# Mutating an antibody against a thioredoxin-like protein

The target is a bacterial thioredoxin-like fold domain-containing protein.

Target sequence: MKIQILGMGCPKCKKMYEAVEKAVEELGLEGAELLKVETLSEISAMGVMMTPALAVDGDVLVAGRIPSTEEIKGMISGR

Starting antibody Fv, numbered sequentially along each chain: VH: QVQLLESGAVLARPGTSVKISCKASGFTSKYYMDHWVKQRPGQGLEWIGGNIPNIGYTMYDPKFQGRVTITADTSTSTVFMELSSLRSEDTAVYYCARSDLFTLLYWGQGTLVTVSS VL: DIQMTQSPSSLSASVGDRVTITCKASQDIYDQLSWYQQKPEKAPKSLIYYNNYLVDGVPSRFSGSGSGTDYTLTISSLQPEDFATYYCLQFDDGVGTFGGGTKVEIK

Predicted complex (target, then binder):
Amino acid sequence: MKIQILGMGCPKCKKMYEAVEKAVEELGLEGAELLKVETLSEISAMGVMMTPALAVDGDVLVAGRIPSTEEIKGMISGR
Amino acid sequence: QVQLLESGAVLARPGTSVKISCKASGFTSKYYMDHWVKQRPGQGLEWIGGNIPNIGYTMYDPKFQGRVTITADTSTSTVFMELSSLRSEDTAVYYCARSDLFTLLYWGQGTLVTVSS
Amino acid sequence: DIQMTQSPSSLSASVGDRVTITCKASQDIYDQLSWYQQKPEKAPKSLIYYNNYLVDGVPSRFSGSGSGTDYTLTISSLQPEDFATYYCLQFDDGVGTFGGGTKVEIK
Repeated sequence: MKIQILGMGCPKCKKMYEAVEKAVEELGLEGAELLKVETLSEISAMGVMMTPALAVDGDVLVAGRIPSTEEIKGMISGR
Repeated sequence: QVQLLESGAVLARPGTSVKISCKASGFTSKYYMDHWVKQRPGQGLEWIGGNIPNIGYTMYDPKFQGRVTITADTSTSTVFMELSSLRSEDTAVYYCARSDLFTLLYWGQGTLVTVSS
Repeated sequence: DIQMTQSPSSLSASVGDRVTITCKASQDIYDQLSWYQQKPEKAPKSLIYYNNYLVDGVPSRFSGSGSGTDYTLTISSLQPEDFATYYCLQFDDGVGTFGGGTKVEIK
């Protein structure tokens, strides 16, 4: 499972990464790979128009807001 | 040379539906978002919705939710917009656009939909 | 949803004038705003992406600036071909919102 955090290193993007990291830890996902996608061209290549965004295995789940850690757990565990 | 080519103008009656198309050619990207944008005569631009076909991501402006359906056929590189329960205020030009670099970089020529009251 | 307030709705200017157009968002949009030019009976044309990046082929007299909720399009020296209507666009949670537009007319 690849968990992709799309963002250009802004404060909101850092908060997204931290919330995802916490969700992965609380779920005990040992096989999850957290990836930062950080350039305009890479983010655009996934079809995303705004950041921060969260994707799992290339599937965009949310863009332009930071879900709570509990929402993220629900998004990830349903995969 | 990249191009977005829309289907021809439509004359429709109130209460019916219209489905318009936008064929993309010359693009090489695997993942892309296509958008539909409305403009009434003499009025500004309104975003209707967008779609990332390869992952099935679709989003609509709440004002159009329930009346608009955006679909795609990736084998023909074509995106569609269907608008139902047509009203006179739906008379407008409808543009398709494809985003790149966080902007609507490529635009179709526009499709005039006329709803006769 | 984010509200976009674009001002002015119209302005009159002469060739050579400096023109500024503003878009104000109801909340922080983190530089994720684009600007478009539209001439009558034509599709819009992208000018500026991600607040202040110029689209290839757009003249350098166009620039974008701002941050947070307040963003500005500037035309440093208005040319005859710049008389058009201008729009900003932003996305929030996947939903796009255009500003109301600014018509730039000959004085």

All structures and binding effects here are model predictions, so experiments might show something different.

## The loops around target L40 and M49

What happens with heavy-chain Y31R+Y32Q+F102T? Y31 rests on target M46, Y32 grazes target G47, and F102 sits against target L40, I43, M49 and T51.

Prediction: The mutant ranks about level with the parent sequence, which is kept. T102 retains only target L40, while R31 keeps M46, hydrogen-bonds to the target G58 backbone and forms a salt bridge with target D59. The new polar contacts may offset the lost hydrophobic packing.

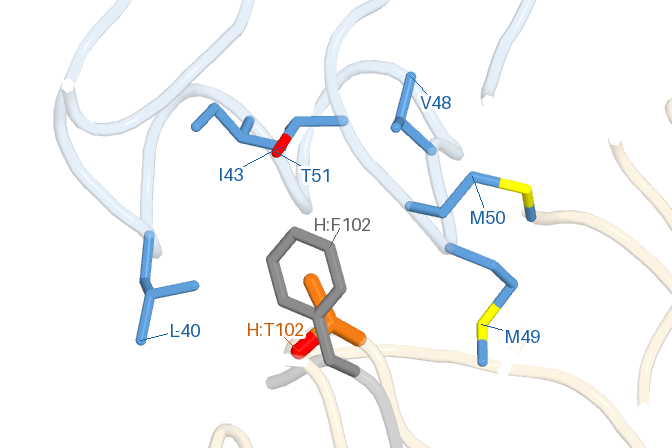
Heavy-chain F102T near target L40, I43, M49 and T51, with the old side chain gray, the new one orange and target residues blue. Each close-up shows one of several predicted models, with close polar atoms joined by dashes; some don't hold up in repeat predictions, and the text doesn't count them.

What does light-chain G94R do in CDR-L3, where the glycine only brushes target M50 and A63?

Prediction: It is disfavored by the calculation. The arginine merely skims target G64, although some packing appears elsewhere. The loop may be giving up glycine's flexibility for a long side chain with no good partner.

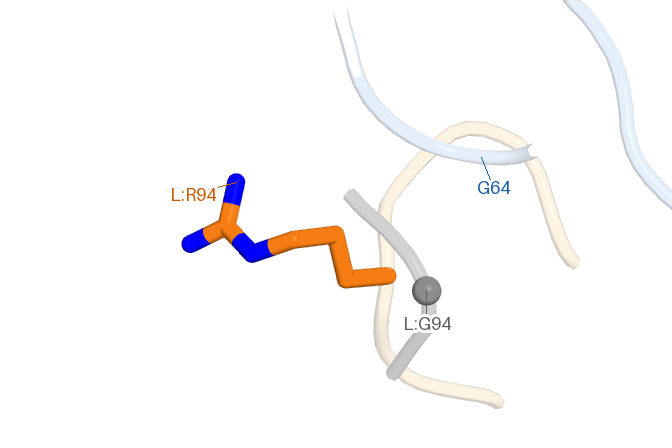
Light-chain G94R beside target G64, with the parent laid onto the mutant's pose.

Light-chain Y49 is a framework residue in marginal contact with target L40. How does Y49I fare?

Prediction: It ranks far lower, and the antibody cannot be placed reliably on the target. So faint a contact does not explain this; perhaps the ring supports neighboring loops in a way that branched isoleucine cannot.

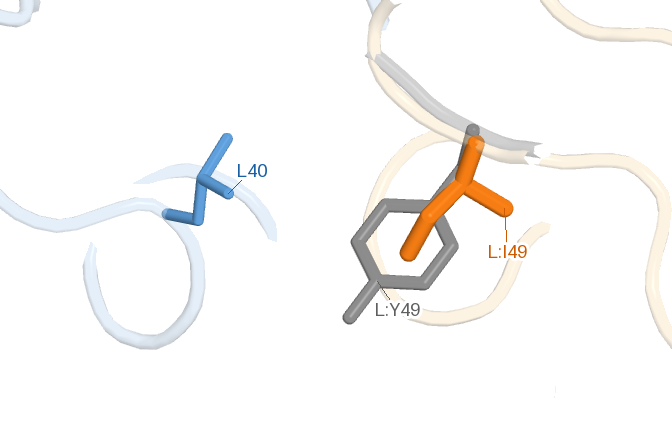
Light-chain Y49I near target L40, laid onto the parent's pose.

And light-chain Y53R, in CDR-L2, where the tyrosine lies against target L40?

Prediction: The ranking is essentially unchanged, and the mutation is not kept. Arginine still leans on L40, as light-chain Y49 now does too. Its long aliphatic stem probably stands in for the ring.

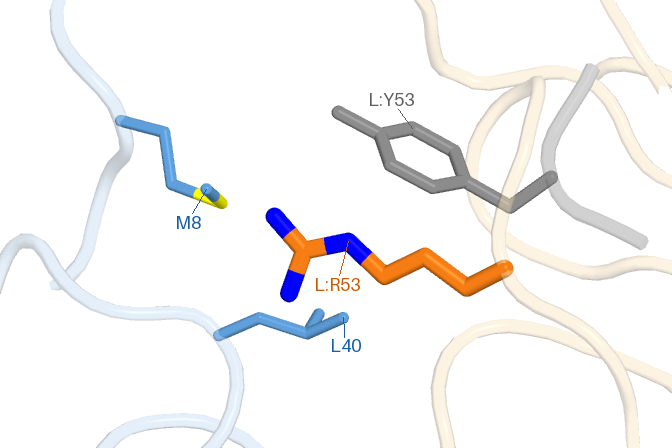
Light-chain Y53R with target M8 and L40.

What if heavy-chain I52H+F102Y is combined with light-chain Q32V? I52 touches target G47, F102 covers the patch around target I43 and M49, and Q32 hydrogen-bonds to the backbone and side chain of target T51.

Prediction: This is a large predicted loss, with no dependable binding geometry. Valine cannot make glutamine's side-chain hydrogen bonds, and tyrosine brings a hydroxyl to a largely nonpolar patch. Either could matter, as could the histidine.

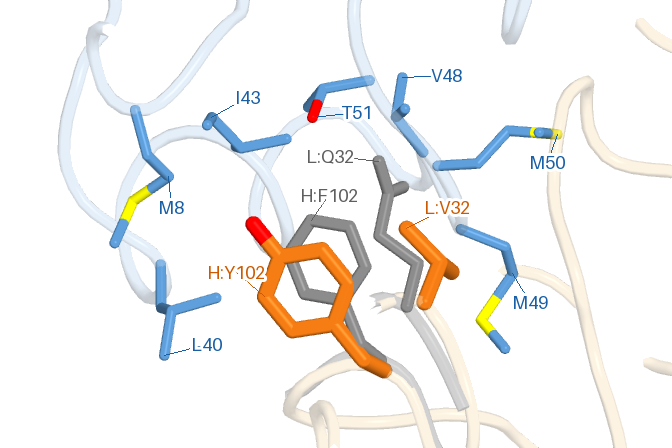
Heavy-chain F102Y and light-chain Q32V, laid onto the parent's pose, near target L40, I43, M49 and T51.

In CDR-H3, heavy-chain D100 hydrogen-bonds to target S44. What follows from D100W?

Prediction: The mutation is predicted to weaken binding. Tryptophan lies against target S44 and M49, but the antibody shifts. Light-chain Q32 loses a hydrogen bond to target T51, light-chain F91 leaves target M49, and heavy-chain F102 leaves target I43. Fitting the bulky ring seems to unseat its neighbors.

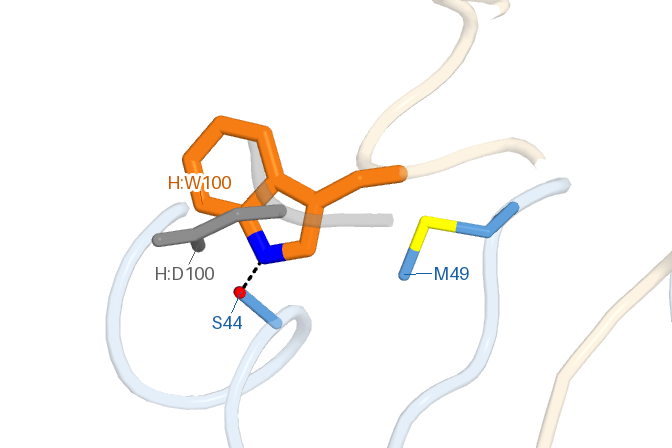
Heavy-chain D100W with target S44 and M49.

## The heavy-chain loops and the strand around target V60

How about heavy-chain Y57N+L104Y with light-chain Y53I? Y57 and L104 only just reach target V60 and M49, respectively, while Y53 rests on target L40.

Prediction: The calculation strongly disfavors the mutant and finds no trustworthy placement. A larger residue at heavy-chain 104 might crowd the interface, but the mutations cannot be judged separately.

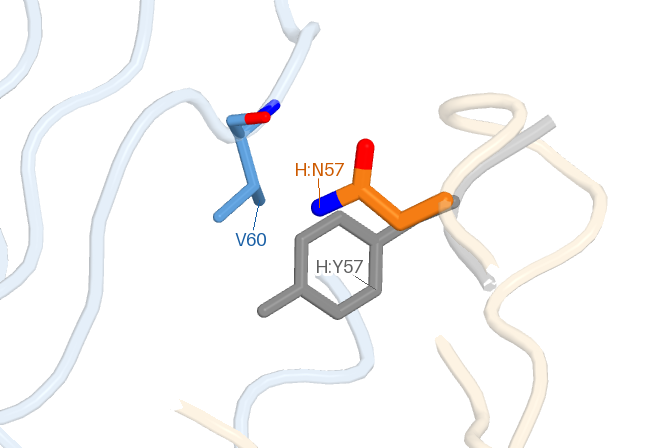
Heavy-chain Y57N near target V60, laid onto the parent's pose.

Where does heavy-chain M33R+Y57D+T103S land? The original contacts are all faint: M33 with target G47 and M49, Y57 with target V60, and T103 with target M49.

Prediction: It ranks lower. R33 meets target M50, D57 forms a salt bridge with target R65, and S103 stays marginal. The cost of drawing new charges out of water may exceed what the salt bridge returns.

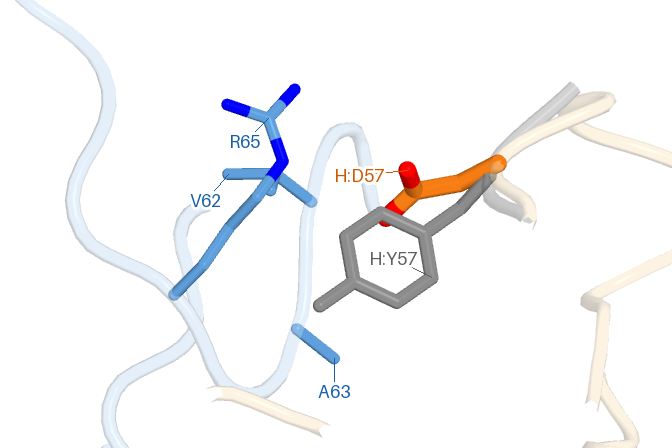
Heavy-chain Y57D near target V62, A63 and R65, with the parent laid onto the mutant's pose.

Heavy-chain I55, in CDR-H2, sits against target V60. What does I55T do?

Prediction: It brings a large predicted gain, and this mutant becomes the parent sequence. Threonine contacts target D59 and V60 and hydrogen-bonds to the V60 backbone. Heavy-chain N54 now bonds to target D59, heavy-chain I52 reaches target V60, and heavy-chain M33 pairs backbone to backbone with target G47. A small hydroxyl-bearing residue probably satisfies the strand's exposed backbone and lets the surrounding loops settle.

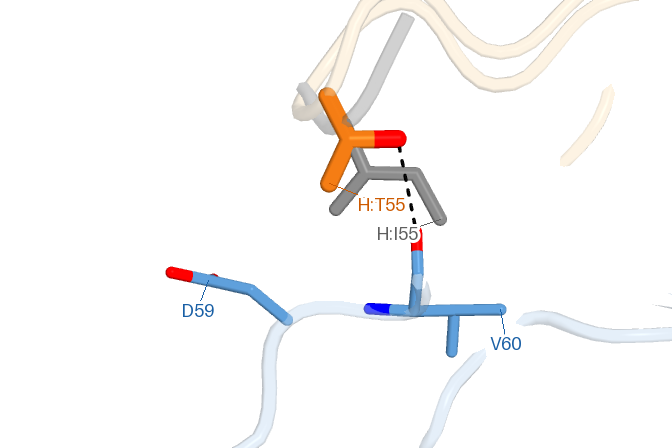
Heavy-chain I55T near target D59 and V60, with the earlier binder laid onto the mutant's pose.

What comes of heavy-chain H35F+T55F+L104M? H35 grazes target M49 and M50, T55 holds the target V60 backbone, and L104 now rests on target M49.

Prediction: The combination is computed to be highly unfavorable. F35 contacts target M49 and M50, M104 keeps M49, and F55 moves to target L61 and M75. The V60 hydrogen bond disappears, along with those from heavy-chain M33, N54 and D100. Losing threonine is a plausible cause, though this mutant does not isolate it.

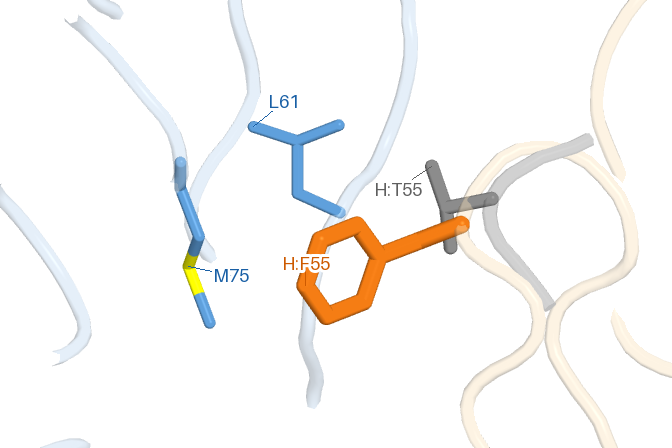
Heavy-chain T55F near target L61 and M75, with the parent laid onto the mutant's pose.

Back in CDR-H3, heavy-chain S99 touches target M49. What is the effect of S99E?

Prediction: Binding is predicted to weaken greatly. Glutamate contacts target V48 and M49 and bonds to the M49 backbone, yet heavy-chain M33 and N54 lose their hydrogen bonds, and heavy-chain T55 loses its packing against target V60. The longer, charged side chain appears to gain local contacts at the expense of the wider network.

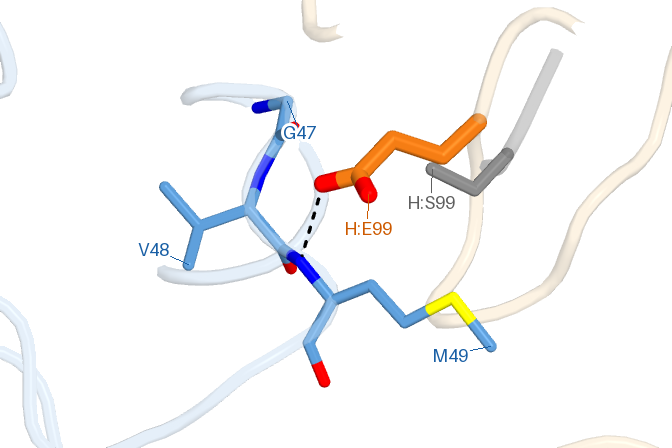
Heavy-chain S99E with target G47, V48 and M49.

## The light-chain side and neighboring CDR-H3

In the current parent sequence, light-chain Y30 of CDR-L1 lies against target C10 and P11. What about Y30W?

Prediction: The calculation is about neutral, so tyrosine stays. Tryptophan covers the same residues, and heavy-chain T55 picks up target L61. The larger ring apparently has little more to grip.

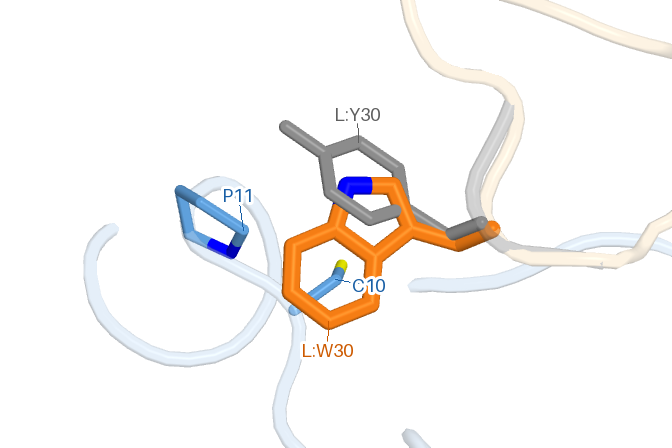
Light-chain Y30W with target C10 and P11.

How does heavy-chain S99N fare together with light-chain Y30S+Y49H? S99 contacts target M49, Y30 covers target C10 and P11, and Y49 brushes target L40.

Prediction: The mutant ranks higher and becomes the parent sequence. N99 keeps M49 and hydrogen-bonds to the target G47 backbone, while S30 and H49 hardly reach the target. Light-chain Q32 regains its bond to the target T51 backbone and heavy-chain T55 reaches target L61, though heavy-chain M59 leaves target M50. Neutral, shorter asparagine may fit where glutamate does not, but any of these mutations could contribute.

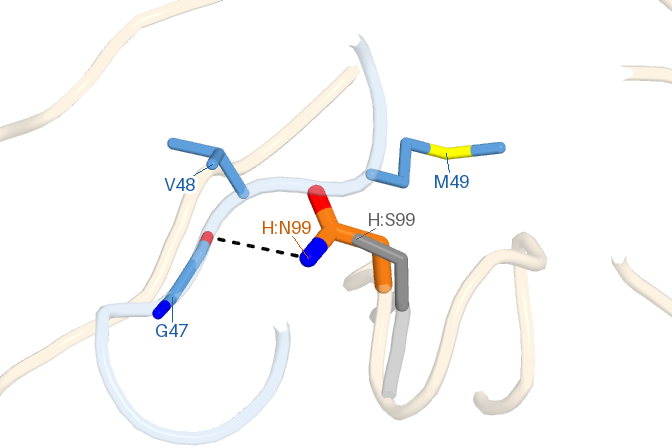
Heavy-chain S99N with target G47, V48 and M49.

Light-chain H49 makes only glancing contact with target L40. What does H49V change?

Prediction: A large predicted loss follows. Valine has no consistent target contact, and across the interface heavy-chain N54 and T55 lose their hydrogen bonds to target D59 and V60. Together with Y49I, this suggests that a flat ring here helps position the loops and that a beta-branched residue cannot.

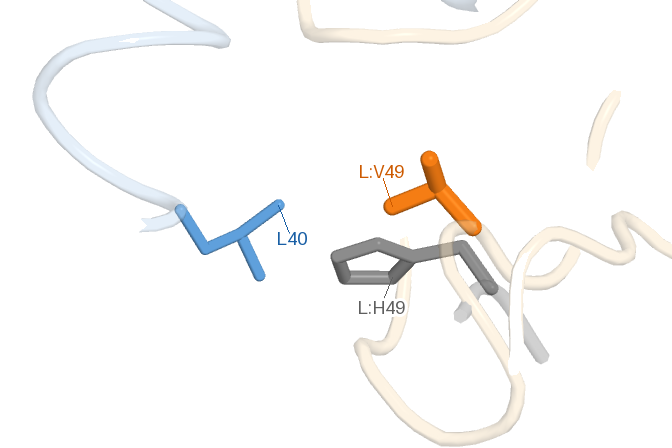
Light-chain H49V with target L40.

And light-chain S34T, where the CDR-L1 serine is barely within reach of target M49?

Prediction: The rank is much the same, and serine is retained. Threonine is just as peripheral, so its extra methyl group seems to be tolerated without adding anything.

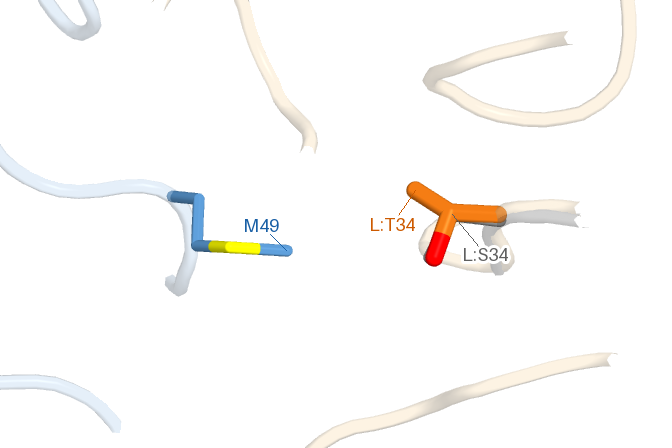
Light-chain S34T with target M49.

Light-chain Y50, in CDR-L2, spans target M8 and L40. What happens with Y50I?

Prediction: It ranks far lower. Isoleucine keeps M8 but loses L40. Despite some new packing elsewhere, heavy-chain M33 and Y57 lose their bonds to the backbones of target G47 and A63. The broad ring probably helps hold the whole antibody in orientation.

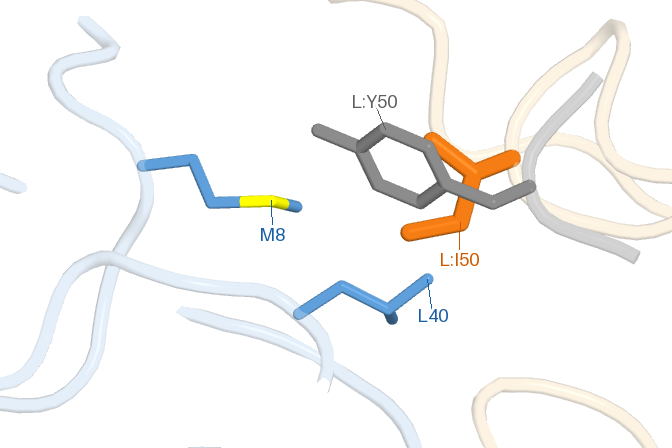
Light-chain Y50I with target M8 and L40.

## The whole interface

The best design carries heavy-chain I55T+S99N and light-chain Y30S+Y49H. It ranks far higher than the start, and its interface is predicted with confidence.

Final sequence: VH: QVQLLESGAVLARPGTSVKISCKASGFTSKYYMDHWVKQRPGQGLEWIGGNIPNTGYTMYDPKFQGRVTITADTSTSTVFMELSSLRSEDTAVYYCARNDLFTLLYWGQGTLVTVSS VL: DIQMTQSPSSLSASVGDRVTITCKASQDISDQLSWYQQKPEKAPKSLIHYNNYLVDGVPSRFSGSGSGTDYTLTISSLQPEDFATYYCLQFDDGVGTFGGGTKVEIK

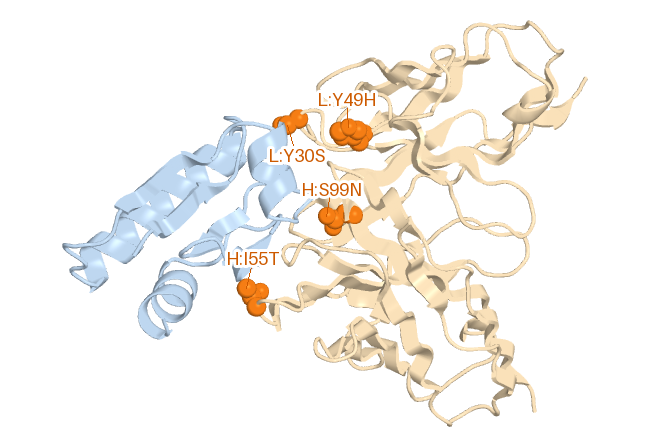
The final complex, with the target pale blue, the binder pale orange and side chains that differ from the start as orange spheres.

Along the target strand from D59 to A63, the predictions favor hydrogen-bonding partners. The clearest case is a small threonine at heavy-chain 55, flanked by N54 and Y57. Other target backbone groups are met too: G47 by heavy-chain M33 and the neutral amide of N99, T51 by light-chain Q32, and G64 by the backbones of light-chain D93 and G94. Light-chain D92 adds a salt bridge to target K12.

Over target M8, L40, I43, M49 and M50, the favored design places aromatic rings: light-chain Y50 and F91 and heavy-chain F102. The evidence is strongest for Y50, since F91 is never mutated and F102 changes only alongside other residues. Light-chain 30, 34 and 53 appear to allow some variation.

The predictions argue against beta-branched residues in place of the rings at light-chain 49 and 50, arginine at light-chain 94, glutamate at heavy-chain 99 and tryptophan at heavy-chain 100. They favor side chains that satisfy the target's backbone while leaving the surrounding hydrogen bonds intact.